# Changing an antibody Fv against a bacterial DUF2922 domain-containing protein

The target is a bacterial DUF2922 domain-containing protein: MGERRFFKVLVYEGGEEPKVEVTVPLKLAKWALKILPVVKGEVEKHADLDFESLKELLEEGFNELEELEPLDLVKVNDGDTRVRIAIE

The starting Fv, with its heavy (HC) and light (LC) chains each numbered sequentially: VH: QVQLQESGPGLVAPSQSLSITCTVSGFSLTHFSVNWVRQPPGKGLEWLGMIDTQGRTGYNSALKSRLSISKDNSKSQVFLKMNSLHTDDTARYYCARLTFMAFQYWGQGTTLTVSS VL: DIVLTQSPASLSASVGETVTITCRASGNVGKHFAWYQQKQGKSPQLLVYYAKFLFDGVPSRFSGSGSGTQYSLKINSLQPEDFGSYYCQHGTGTPSTFGGGTKLEIK

The predicted pose of the binder on its target:
């Protein structure tokens, strides 16, 4: 019985609970980034994030992803908005 | 908690050999590559070599003839051996874990002094 | 082998200033580029990987940029804890190399 690992995108707007929460199994993370345009749009509203480079990094390091310790890849704080992209 | 720790002899005479051990915890050597880097006193960082998840090695071309890197996955240890030591090999020696093509975690380093 | 030419070799600045450190590669290294900070007597610490991503815990006043053969680390609004040495580093493959370093000192 294996522990499931997740790729998460979280957007907070002034509270402790995320307004946007996308959670996918880690093995699907690079695929999910290709088909989740609302996540890209919402993140880019709050962060100058090179989403193409992030996608490339995840694709190149796919085999490392499942073995990583929990890690925040992106954290943005902009006024009341917080964006977190993480491996859990 | 990912940790790396180097241990070595401290002081060695010229022409002898160095053996330094990197003991890792919080991750498996079958999942991550480990690299060796040294820093002479007051100088910059110099990459020495690496060993990958499958046991394949790569070395700094200027030092390749004197270096050997090996590991024991079951003991969580990586070994650096350097032959024919010179006083110029005096440095602090680090091991570091490679993740996403960068050295995310470093040991505290161990100092080697090569002196007669 | 790829040679990294890091500049300046030393830099004096005041708290609150913005500084930029540059690194030029002798050939295209892509996005496999990193920056490290080293304080006196300590191990290097990763700041930036994949040319522009900040490692966990690194303050947002740090930013990395560049592509191809030209890369920069920018530090906005310097703080007292930012003084120390900085190193660029390319890629993995063989060989991996470091720039010569930049010592950032308080003015």
């Amino acid at each position: 019985m294996g522990e499931r690992r997740f790729f998460k995108v979280l957007v907070y707007e002034g509270g402790e609970e995320p307004k946007v929460e996308v959670t996918v199994p880690l093995k699907l993370a690079k695929w999910a980034l290709k088909i989740l345009p609302v996540v890209k749009g919402e993140v880019e509203k709050h962060a100058d994030l090179d989403f193409e480079s992030l996608k490339e990094l995840l694709e190149e390091g796919f085999n490392e992803l499942e073995e990583l310790e929990p890690l925040d890849l992106v954290k943005v704080n902009d006024g009341d908005t917080r964006v977190r992209i993480a491996i859990e | 908690q990912v940790q790396l720790q180097e241990s070595g002899p401290g002081l060695v005479a010229p022409s002898q050999s160095l053996s330094i051990t990197c003991t890792v915890s919080g991750f498996s050597l079958t999942h991550f590559s480990v690299n060796w880097v040294r820093q002479p006193p007051g100088k910059g960082l110099e990459w020495l070599g690496m060993i990958d998840t499958q046991g394949r090695t790569g070395y700094n071309s200027a030092l390749k003839s004197r270096l050997s890197i090996s590991k024991d996955n079951s003991k969580s240890q990586v070994f650096l051996k350097m032959n024919s030591l010179h006083t110029d090999d005096t440095a602090r020696y680090y091991c570091a874990r490679l993740t996403f093509m960068a050295f995310q975690y470093w040991g505290q380093g161990t100092t080697l002094t090569v002196s007669s | 082998d790829i040679v990294l030419t890091q500049s300046p070799a030393s830099l004096s600045a005041s708290v609150g200033e913005t500084v930029t450190i540059t690194c030029r590669a002798s050939g295209n290294v892509g996005k496999h580029f990193a920056w490290y900070q080293q304080k006196q007597g300590k191990s290097p610490q990763l700041l930036v990987y994949y040319a522009k991503f900040l490692f966990d815990g690194v303050p947002s006043r740090f930013s990395g940029s560049g592509s191809g053969t030209q890369y920069s680390l920018k530090i906005n609004s310097l703080q007292p804890e930012d003084f120390g040495s900085y190193y660029c580093q390319h890629g993995t493959g063989t060989p991996s190399t470091f720039g010569g370093g930049t010592k950032l000192e308080i003015k």

All structures and effects on binding described here come from computation, not from experiment.

## Candidate 1: HC p.His31Tyr and p.Thr99Val

Together, HC p.His31Tyr and p.Thr99Val are predicted to be strongly deleterious. In the starting design, HC His31 in CDR-H1 packs against and hydrogen-bonds to target Glu67, while HC Thr99 in CDR-H3 only grazes target Glu64 and Leu68. The candidate has no reliable modelled pose, so its new contacts are unknown.

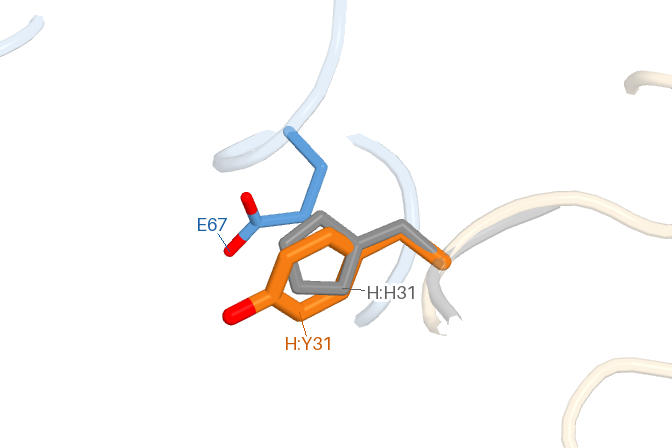
HC p.His31Tyr overlaid on the earlier pose near target Glu67, with the old side chain gray, the new one orange and target residues blue. In every panel, a dashed line is a polar contact in that particular model; a bond that most other predictions lack is treated as absent in the text.

## Candidate 2: HC p.His31Asn, p.Phe32Trp and p.Arg97His

Combining HC p.His31Asn, p.Phe32Trp and p.Arg97His is expected to reduce affinity sharply. HC Phe32 normally rests on target Glu67 and Leu68, and HC Arg97 forms a salt bridge with target Glu69. Histidine, shorter and mostly uncharged, may be unable to replace that bridge, but no dependable pose emerges to check this.

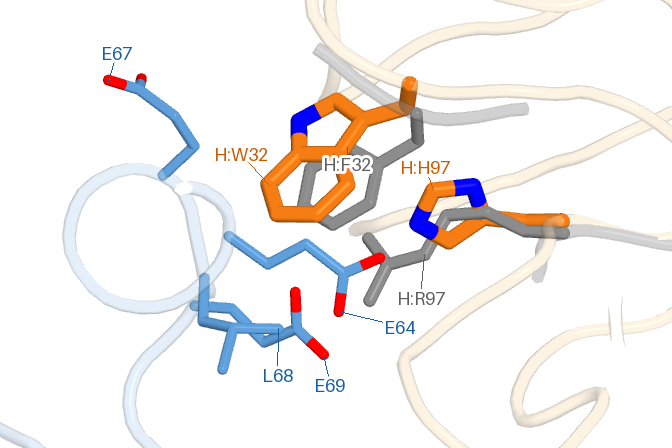
HC p.Phe32Trp and p.Arg97His overlaid on the earlier pose near target Glu67, Leu68 and Glu69.

## Candidate 3: HC p.Leu98Asn and p.Phe100Asn, LC p.Phe53Tyr

HC p.Leu98Asn and p.Phe100Asn with LC p.Phe53Tyr are predicted to be highly deleterious. HC Leu98 hardly meets the target, but HC Phe100 covers target Leu57, Gly61, Leu65 and Leu68, and LC Phe53 in CDR-L2 lies against target Ser53, Leu54 and Leu57. Polar asparagine plausibly suits the leucine-rich patch poorly, though the candidate cannot be placed with confidence.

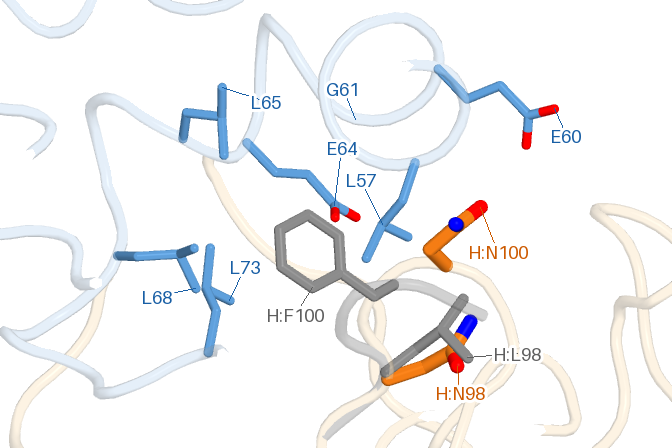
HC p.Phe100Asn and p.Leu98Asn overlaid on the earlier pose near target Leu57, Glu64, Leu65 and Leu68.

## Candidate 4: HC p.His31Tyr and p.Phe100Leu

Pairing HC p.His31Tyr with p.Phe100Leu is expected to reduce affinity. The changes replace a hydrogen-bond partner of target Glu67 and the ring covering the target's leucines. Leucine preserves hydrophobic character, but the pose is too uncertain to show which change matters.

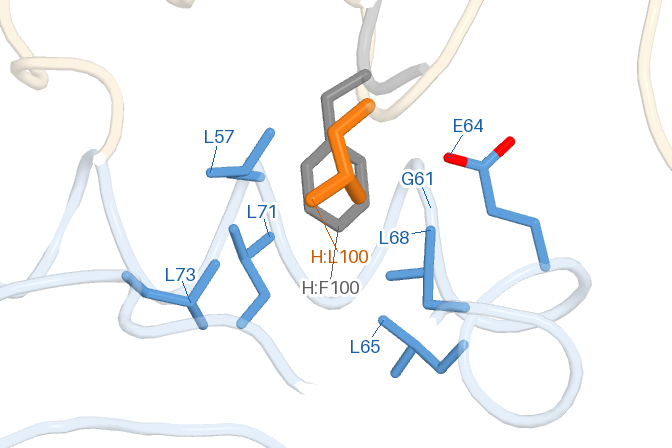
HC p.Phe100Leu with target Leu57, Glu64, Leu65 and Leu68.

## Candidate 5: LC p.Tyr50Arg and p.Asp56Asn

For LC p.Tyr50Arg with p.Asp56Asn, the predicted effect is severely deleterious. LC Tyr50 packs along target Ser53, Leu57 and Glu60 and hydrogen-bonds to the last. LC Asp56 sits near the like charge of target Asp72 but pairs with target Lys75. Giving up the ring and that charge pair may outweigh any new attraction to the acidic surface. No trustworthy pose results, and the starting design remains the running best.

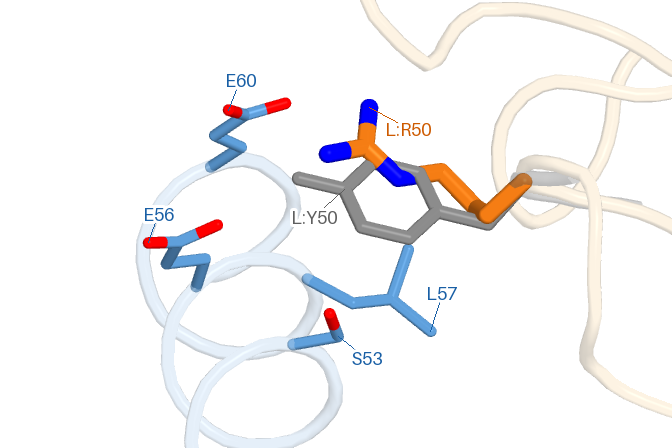
LC p.Tyr50Arg overlaid on the earlier pose near target Ser53, Glu56, Leu57 and Glu60.

## Candidate 6: HC p.Thr99Val, LC p.His32Arg

HC p.Thr99Val with LC p.His32Arg is predicted to be beneficial. HC Val99, carrying a methyl in place of threonine's hydroxyl, now packs against target Leu68. In CDR-L1, LC Arg32 turns a hydrogen bond with target Glu60 into a salt bridge. Elsewhere, LC Tyr50 gains a hydrogen bond to target Glu56, while HC Tyr105 loses its hold on target Glu69. Both new side chains suit their partners, so either could contribute, and both enter the running best.

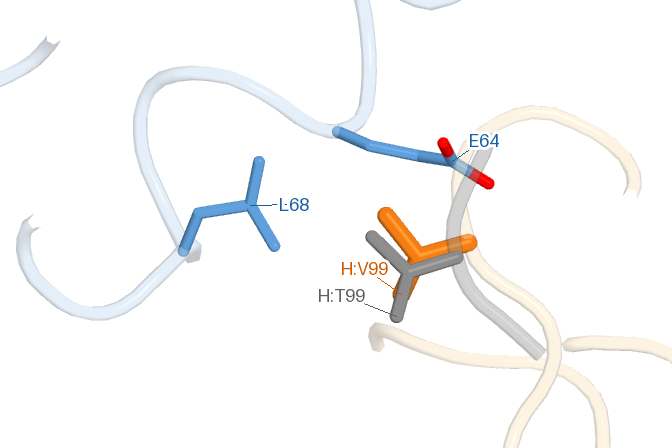
HC p.Thr99Val with target Glu64 and Leu68.

## Candidate 7: HC p.His31Tyr and p.Gln104Phe

Adding HC p.His31Tyr and p.Gln104Phe is expected to enhance affinity. HC Tyr31 keeps the packing on target Glu67 without the hydrogen bond. HC Gln104 merely brushed target Glu69, whereas phenylalanine reaches Leu71 on a target strand, a plausible hydrophobic gain. LC Phe53 also picks up target Leu49.

Both changes are carried forward. HC Tyr31 and Val99, the pair from candidate 1, now coexist in the running best, so their effect appears to depend on the surrounding residues.

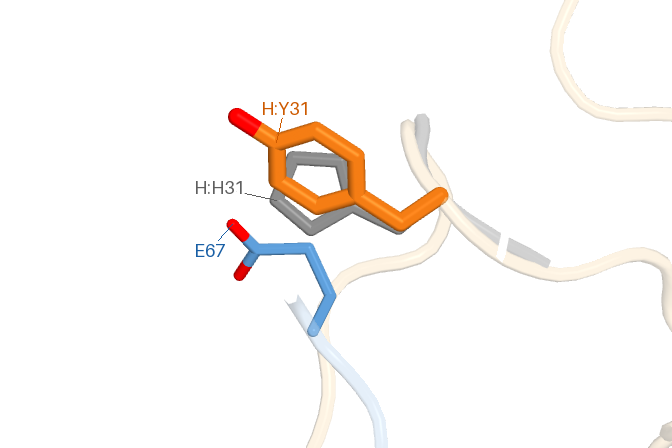
HC p.His31Tyr with target Glu67.

## Candidate 8: LC p.Phe53Tyr and p.Phe55Tyr

LC p.Phe53Tyr and p.Phe55Tyr are jointly predicted to be deleterious. LC Tyr53 adds hydrogen bonds to target Ser53 and the backbone of target Leu54, but LC Tyr55 largely gives up the packing that phenylalanine made on target Leu71. Hydrogen bonds from LC Lys31 to target Ser53 and from LC Tyr50 to target Glu60 also disappear. The new bonds apparently fail to offset these losses.

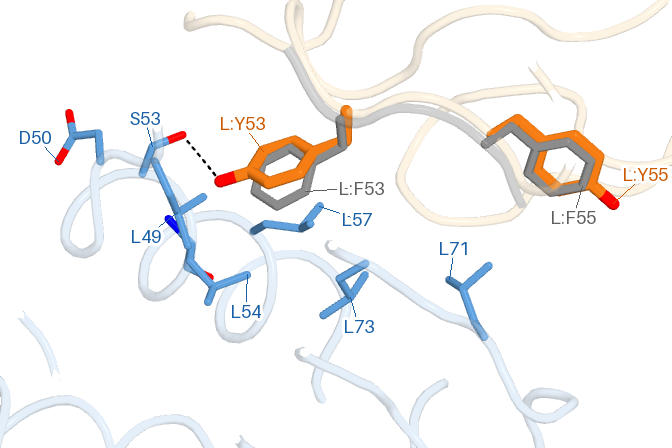
LC p.Phe53Tyr and p.Phe55Tyr with target Ser53, Leu54, Leu57 and Leu71.

## Candidate 9: HC p.Leu98Pro, LC p.Asp56Glu

The combination of HC p.Leu98Pro and LC p.Asp56Glu is predicted to be neutral. Proline, like leucine, only skims target Glu64. The longer LC Glu56 packs on target Leu71 and Asp72 and hydrogen-bonds to the latter's backbone, yet remains beside its negative charge, which may limit any gain. Neither change is kept.

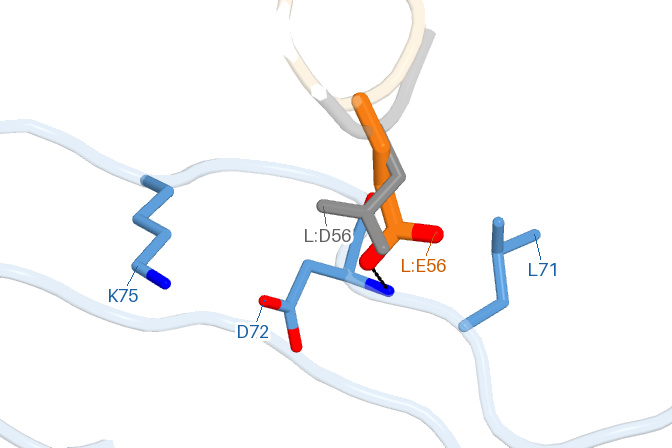
LC p.Asp56Glu with target Leu71, Asp72 and Lys75.

## Candidate 10: HC p.Arg97Thr, LC p.Asp56Leu

A large drop in affinity is expected from HC p.Arg97Thr with LC p.Asp56Leu. The salt bridge to target Glu69 vanishes, and HC Thr97 finds no lasting contact. LC Leu56 removes the like-charge pairing with target Asp72 but scarcely reaches target Leu71, which also loses its packing with HC Phe104. The missing bridge is a likely cause, though it is not tested alone.

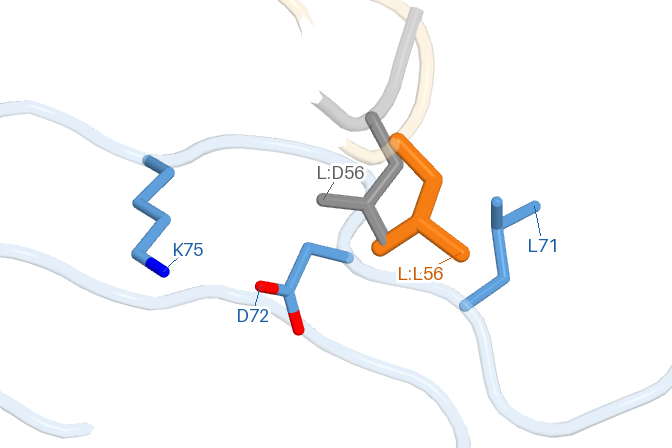
LC p.Asp56Leu with target Leu71, Asp72 and Lys75.

## Candidate 11: HC p.Arg97Leu and p.Tyr105Gln, LC p.Leu54Tyr

HC p.Arg97Leu and p.Tyr105Gln with LC p.Leu54Tyr are predicted to be strongly deleterious. In the running best, HC Tyr105 and LC Leu54 make only glancing contacts, so suspicion falls on HC position 97, where leucine cannot form a salt bridge with target Glu69. That inference fits the histidine and threonine variants, although this candidate lacks a credible pose.

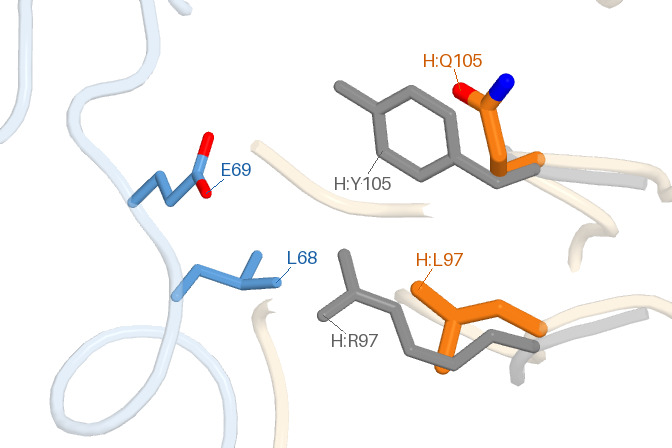
HC p.Arg97Leu and p.Tyr105Gln with target Leu68 and Glu69.

## Candidate 12: HC p.Phe104Tyr, LC p.Phe53Tyr

Introducing HC p.Phe104Tyr and LC p.Phe53Tyr is expected to reduce affinity greatly. Each adds a hydroxyl to a ring that lies against leucine: HC Phe104 on target Leu71, and LC Phe53 on target Leu49, Leu54 and Leu57. Burying a hydroxyl without a partner is costly, but the pose is too doubtful to show whether that happens.

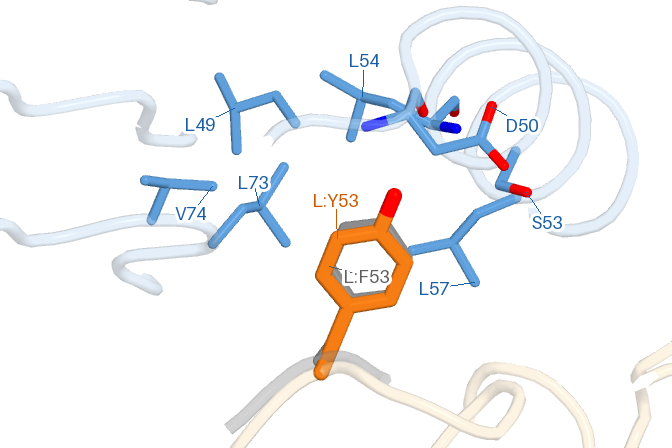
LC p.Phe53Tyr with target Leu49, Ser53, Leu54 and Leu57.

## Candidate 13: HC p.Tyr105Asn, LC p.Phe53Tyr

With HC p.Tyr105Asn and LC p.Phe53Tyr, predicted affinity is essentially unchanged. HC position 105 stays marginal to target Glu69. LC Tyr53 keeps the leucine contacts, reaches target Val74 and repeats its hydrogen bonds from candidate 8, while LC Lys31 again loses its bond to target Ser53.

Tyrosine therefore seems tolerable here, which points toward the accompanying changes in candidates 3, 8 and 12. Candidate 7 remains the running best.

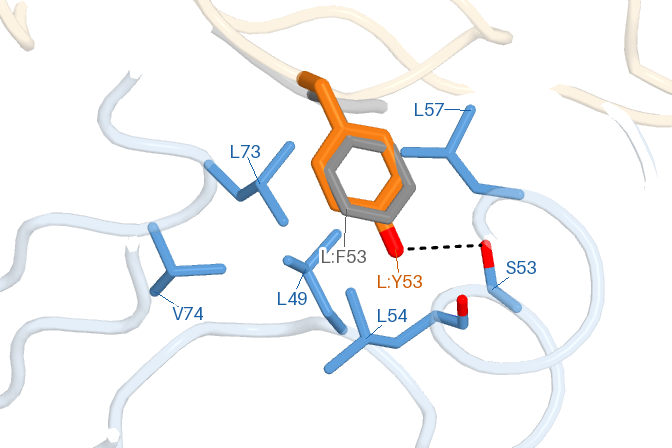
LC p.Phe53Tyr with target Ser53, Leu54, Leu57 and Val74.

## Candidate 14: HC p.Leu98Gln and p.Phe100Leu, LC p.Pro95Leu

HC p.Leu98Gln and p.Phe100Leu with LC p.Pro95Leu are expected to enhance affinity. HC Leu100 retains packing on target Leu57 and a backbone hydrogen bond to target Glu64, but sheds the ring's contacts with target Gly61, Leu65, Leu68 and Leu71. HC position 98 remains peripheral, and LC position 95 in CDR-L3 has no persistent target contact before or after.

LC Lys31 gains packing on target Ser53, but the contacts do not really explain the improvement. All three changes join the running best, including the leucine that was part of the deleterious pair in candidate 4.

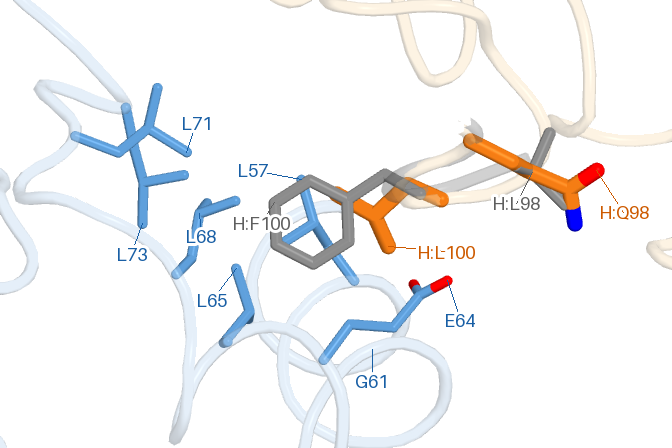
HC p.Phe100Leu and p.Leu98Gln with target Leu57, Glu64, Leu65 and Leu68.

## Candidate 15: HC p.Met101Asn and p.Phe104Trp

The pair HC p.Met101Asn and p.Phe104Trp is predicted to be deleterious. The larger HC Trp104 reaches target Leu68 as well as Leu71, but the short HC Asn101 loses methionine's packing on target Glu60. LC Phe53 also parts from target Leu49 and Leu73. Either the lost packing or a shift around the bulkier ring could be responsible.

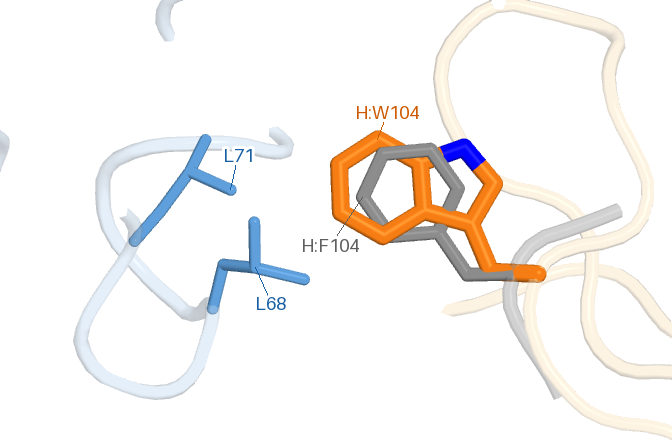
HC p.Phe104Trp with target Leu68 and Leu71.

## Candidate 16: HC p.Phe32Tyr, LC p.Lys31Arg and p.Leu54Asn

HC p.Phe32Tyr with LC p.Lys31Arg and p.Leu54Asn is expected to reduce affinity substantially. HC Phe32 nestles against target Glu64, Glu67 and Leu68, LC Lys31 forms a salt bridge with target Glu56, and LC Leu54 is peripheral. The first two changes are chemically conservative, yet no convincing pose is found, leaving the cause unresolved.

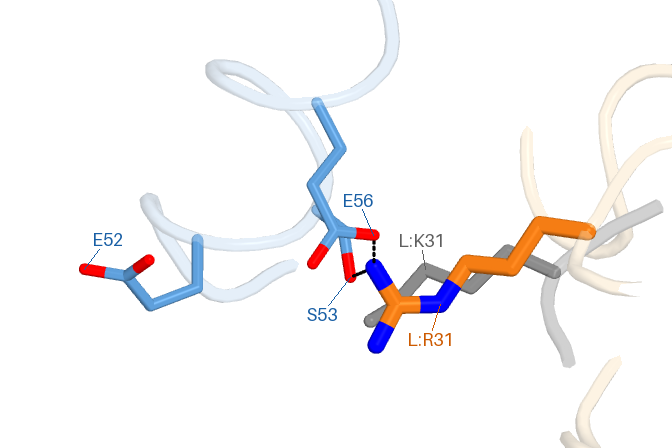
LC p.Lys31Arg with target Glu52, Ser53 and Glu56.

## Candidate 17: HC p.Leu100Ile, LC p.Arg32Ile

HC p.Leu100Ile plus LC p.Arg32Ile is predicted to be markedly deleterious. Isoleucine cannot reproduce the salt bridge from LC Arg32 to target Glu60, and its branching next to the backbone might disturb the fit of HC position 100 against target Leu57 and Glu64. Without a reliable pose, both explanations are tentative.

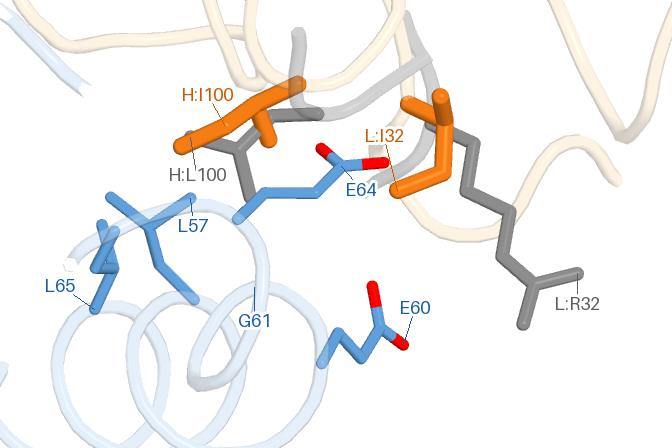
HC p.Leu100Ile and LC p.Arg32Ile with target Leu57, Glu60 and Glu64.

## The overall best design

Candidate 14 is the overall best, with a confidently modelled interface and much better predicted binding than the start. It carries HC p.His31Tyr, p.Leu98Gln, p.Thr99Val, p.Phe100Leu and p.Gln104Phe, plus LC p.His32Arg and p.Pro95Leu.

Its sequence is: VH: QVQLQESGPGLVAPSQSLSITCTVSGFSLTYFSVNWVRQPPGKGLEWLGMIDTQGRTGYNSALKSRLSISKDNSKSQVFLKMNSLHTDDTARYYCARQVLMAFFYWGQGTTLTVSS VL: DIVLTQSPASLSASVGETVTITCRASGNVGKRFAWYQQKQGKSPQLLVYYAKFLFDGVPSRFSGSGSGTQYSLKINSLQPEDFGSYYCQHGTGTLSTFGGGTKLEIK

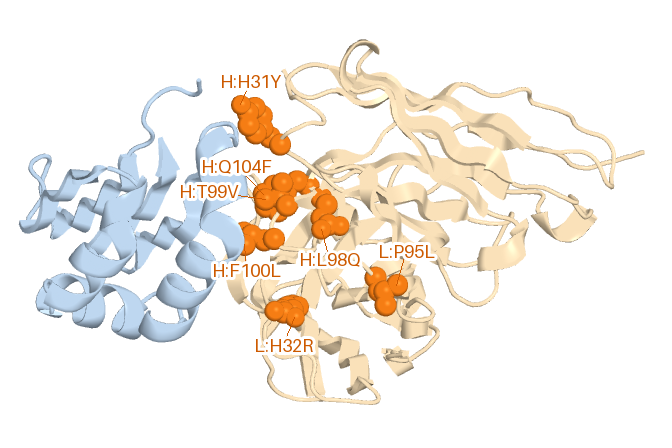
The final complex, with the target pale blue, the binder pale orange and side chains that differ from the start as orange spheres.

## What this target wants from a binder

The predictions favor positive charges facing the target's glutamates: HC Arg97 for Glu69, LC Arg32 for Glu60 and LC Lys31 for Glu56. They also favor nonpolar side chains over the target's leucines: HC Val99 on Leu68, HC Leu100 on Leu57, HC Phe104 on Leu71, and LC Phe53 across Leu49, Leu54, Leu57 and Leu73. HC Tyr31, Phe32 and Met101 and LC Tyr50 complete the interface by packing along the target's acidic helical face, with LC Tyr50 also supplying hydrogen bonds.

The predictions argue against removing either arginine, placing asparagine at HC position 100 or 101, or replacing HC Phe32, HC Phe104 or LC Tyr50, even with another large side chain. Extra contacts alone do not reliably improve predicted affinity. Because every change is tested in combination, these preferences are inferences, and they may shift with the surrounding sequence.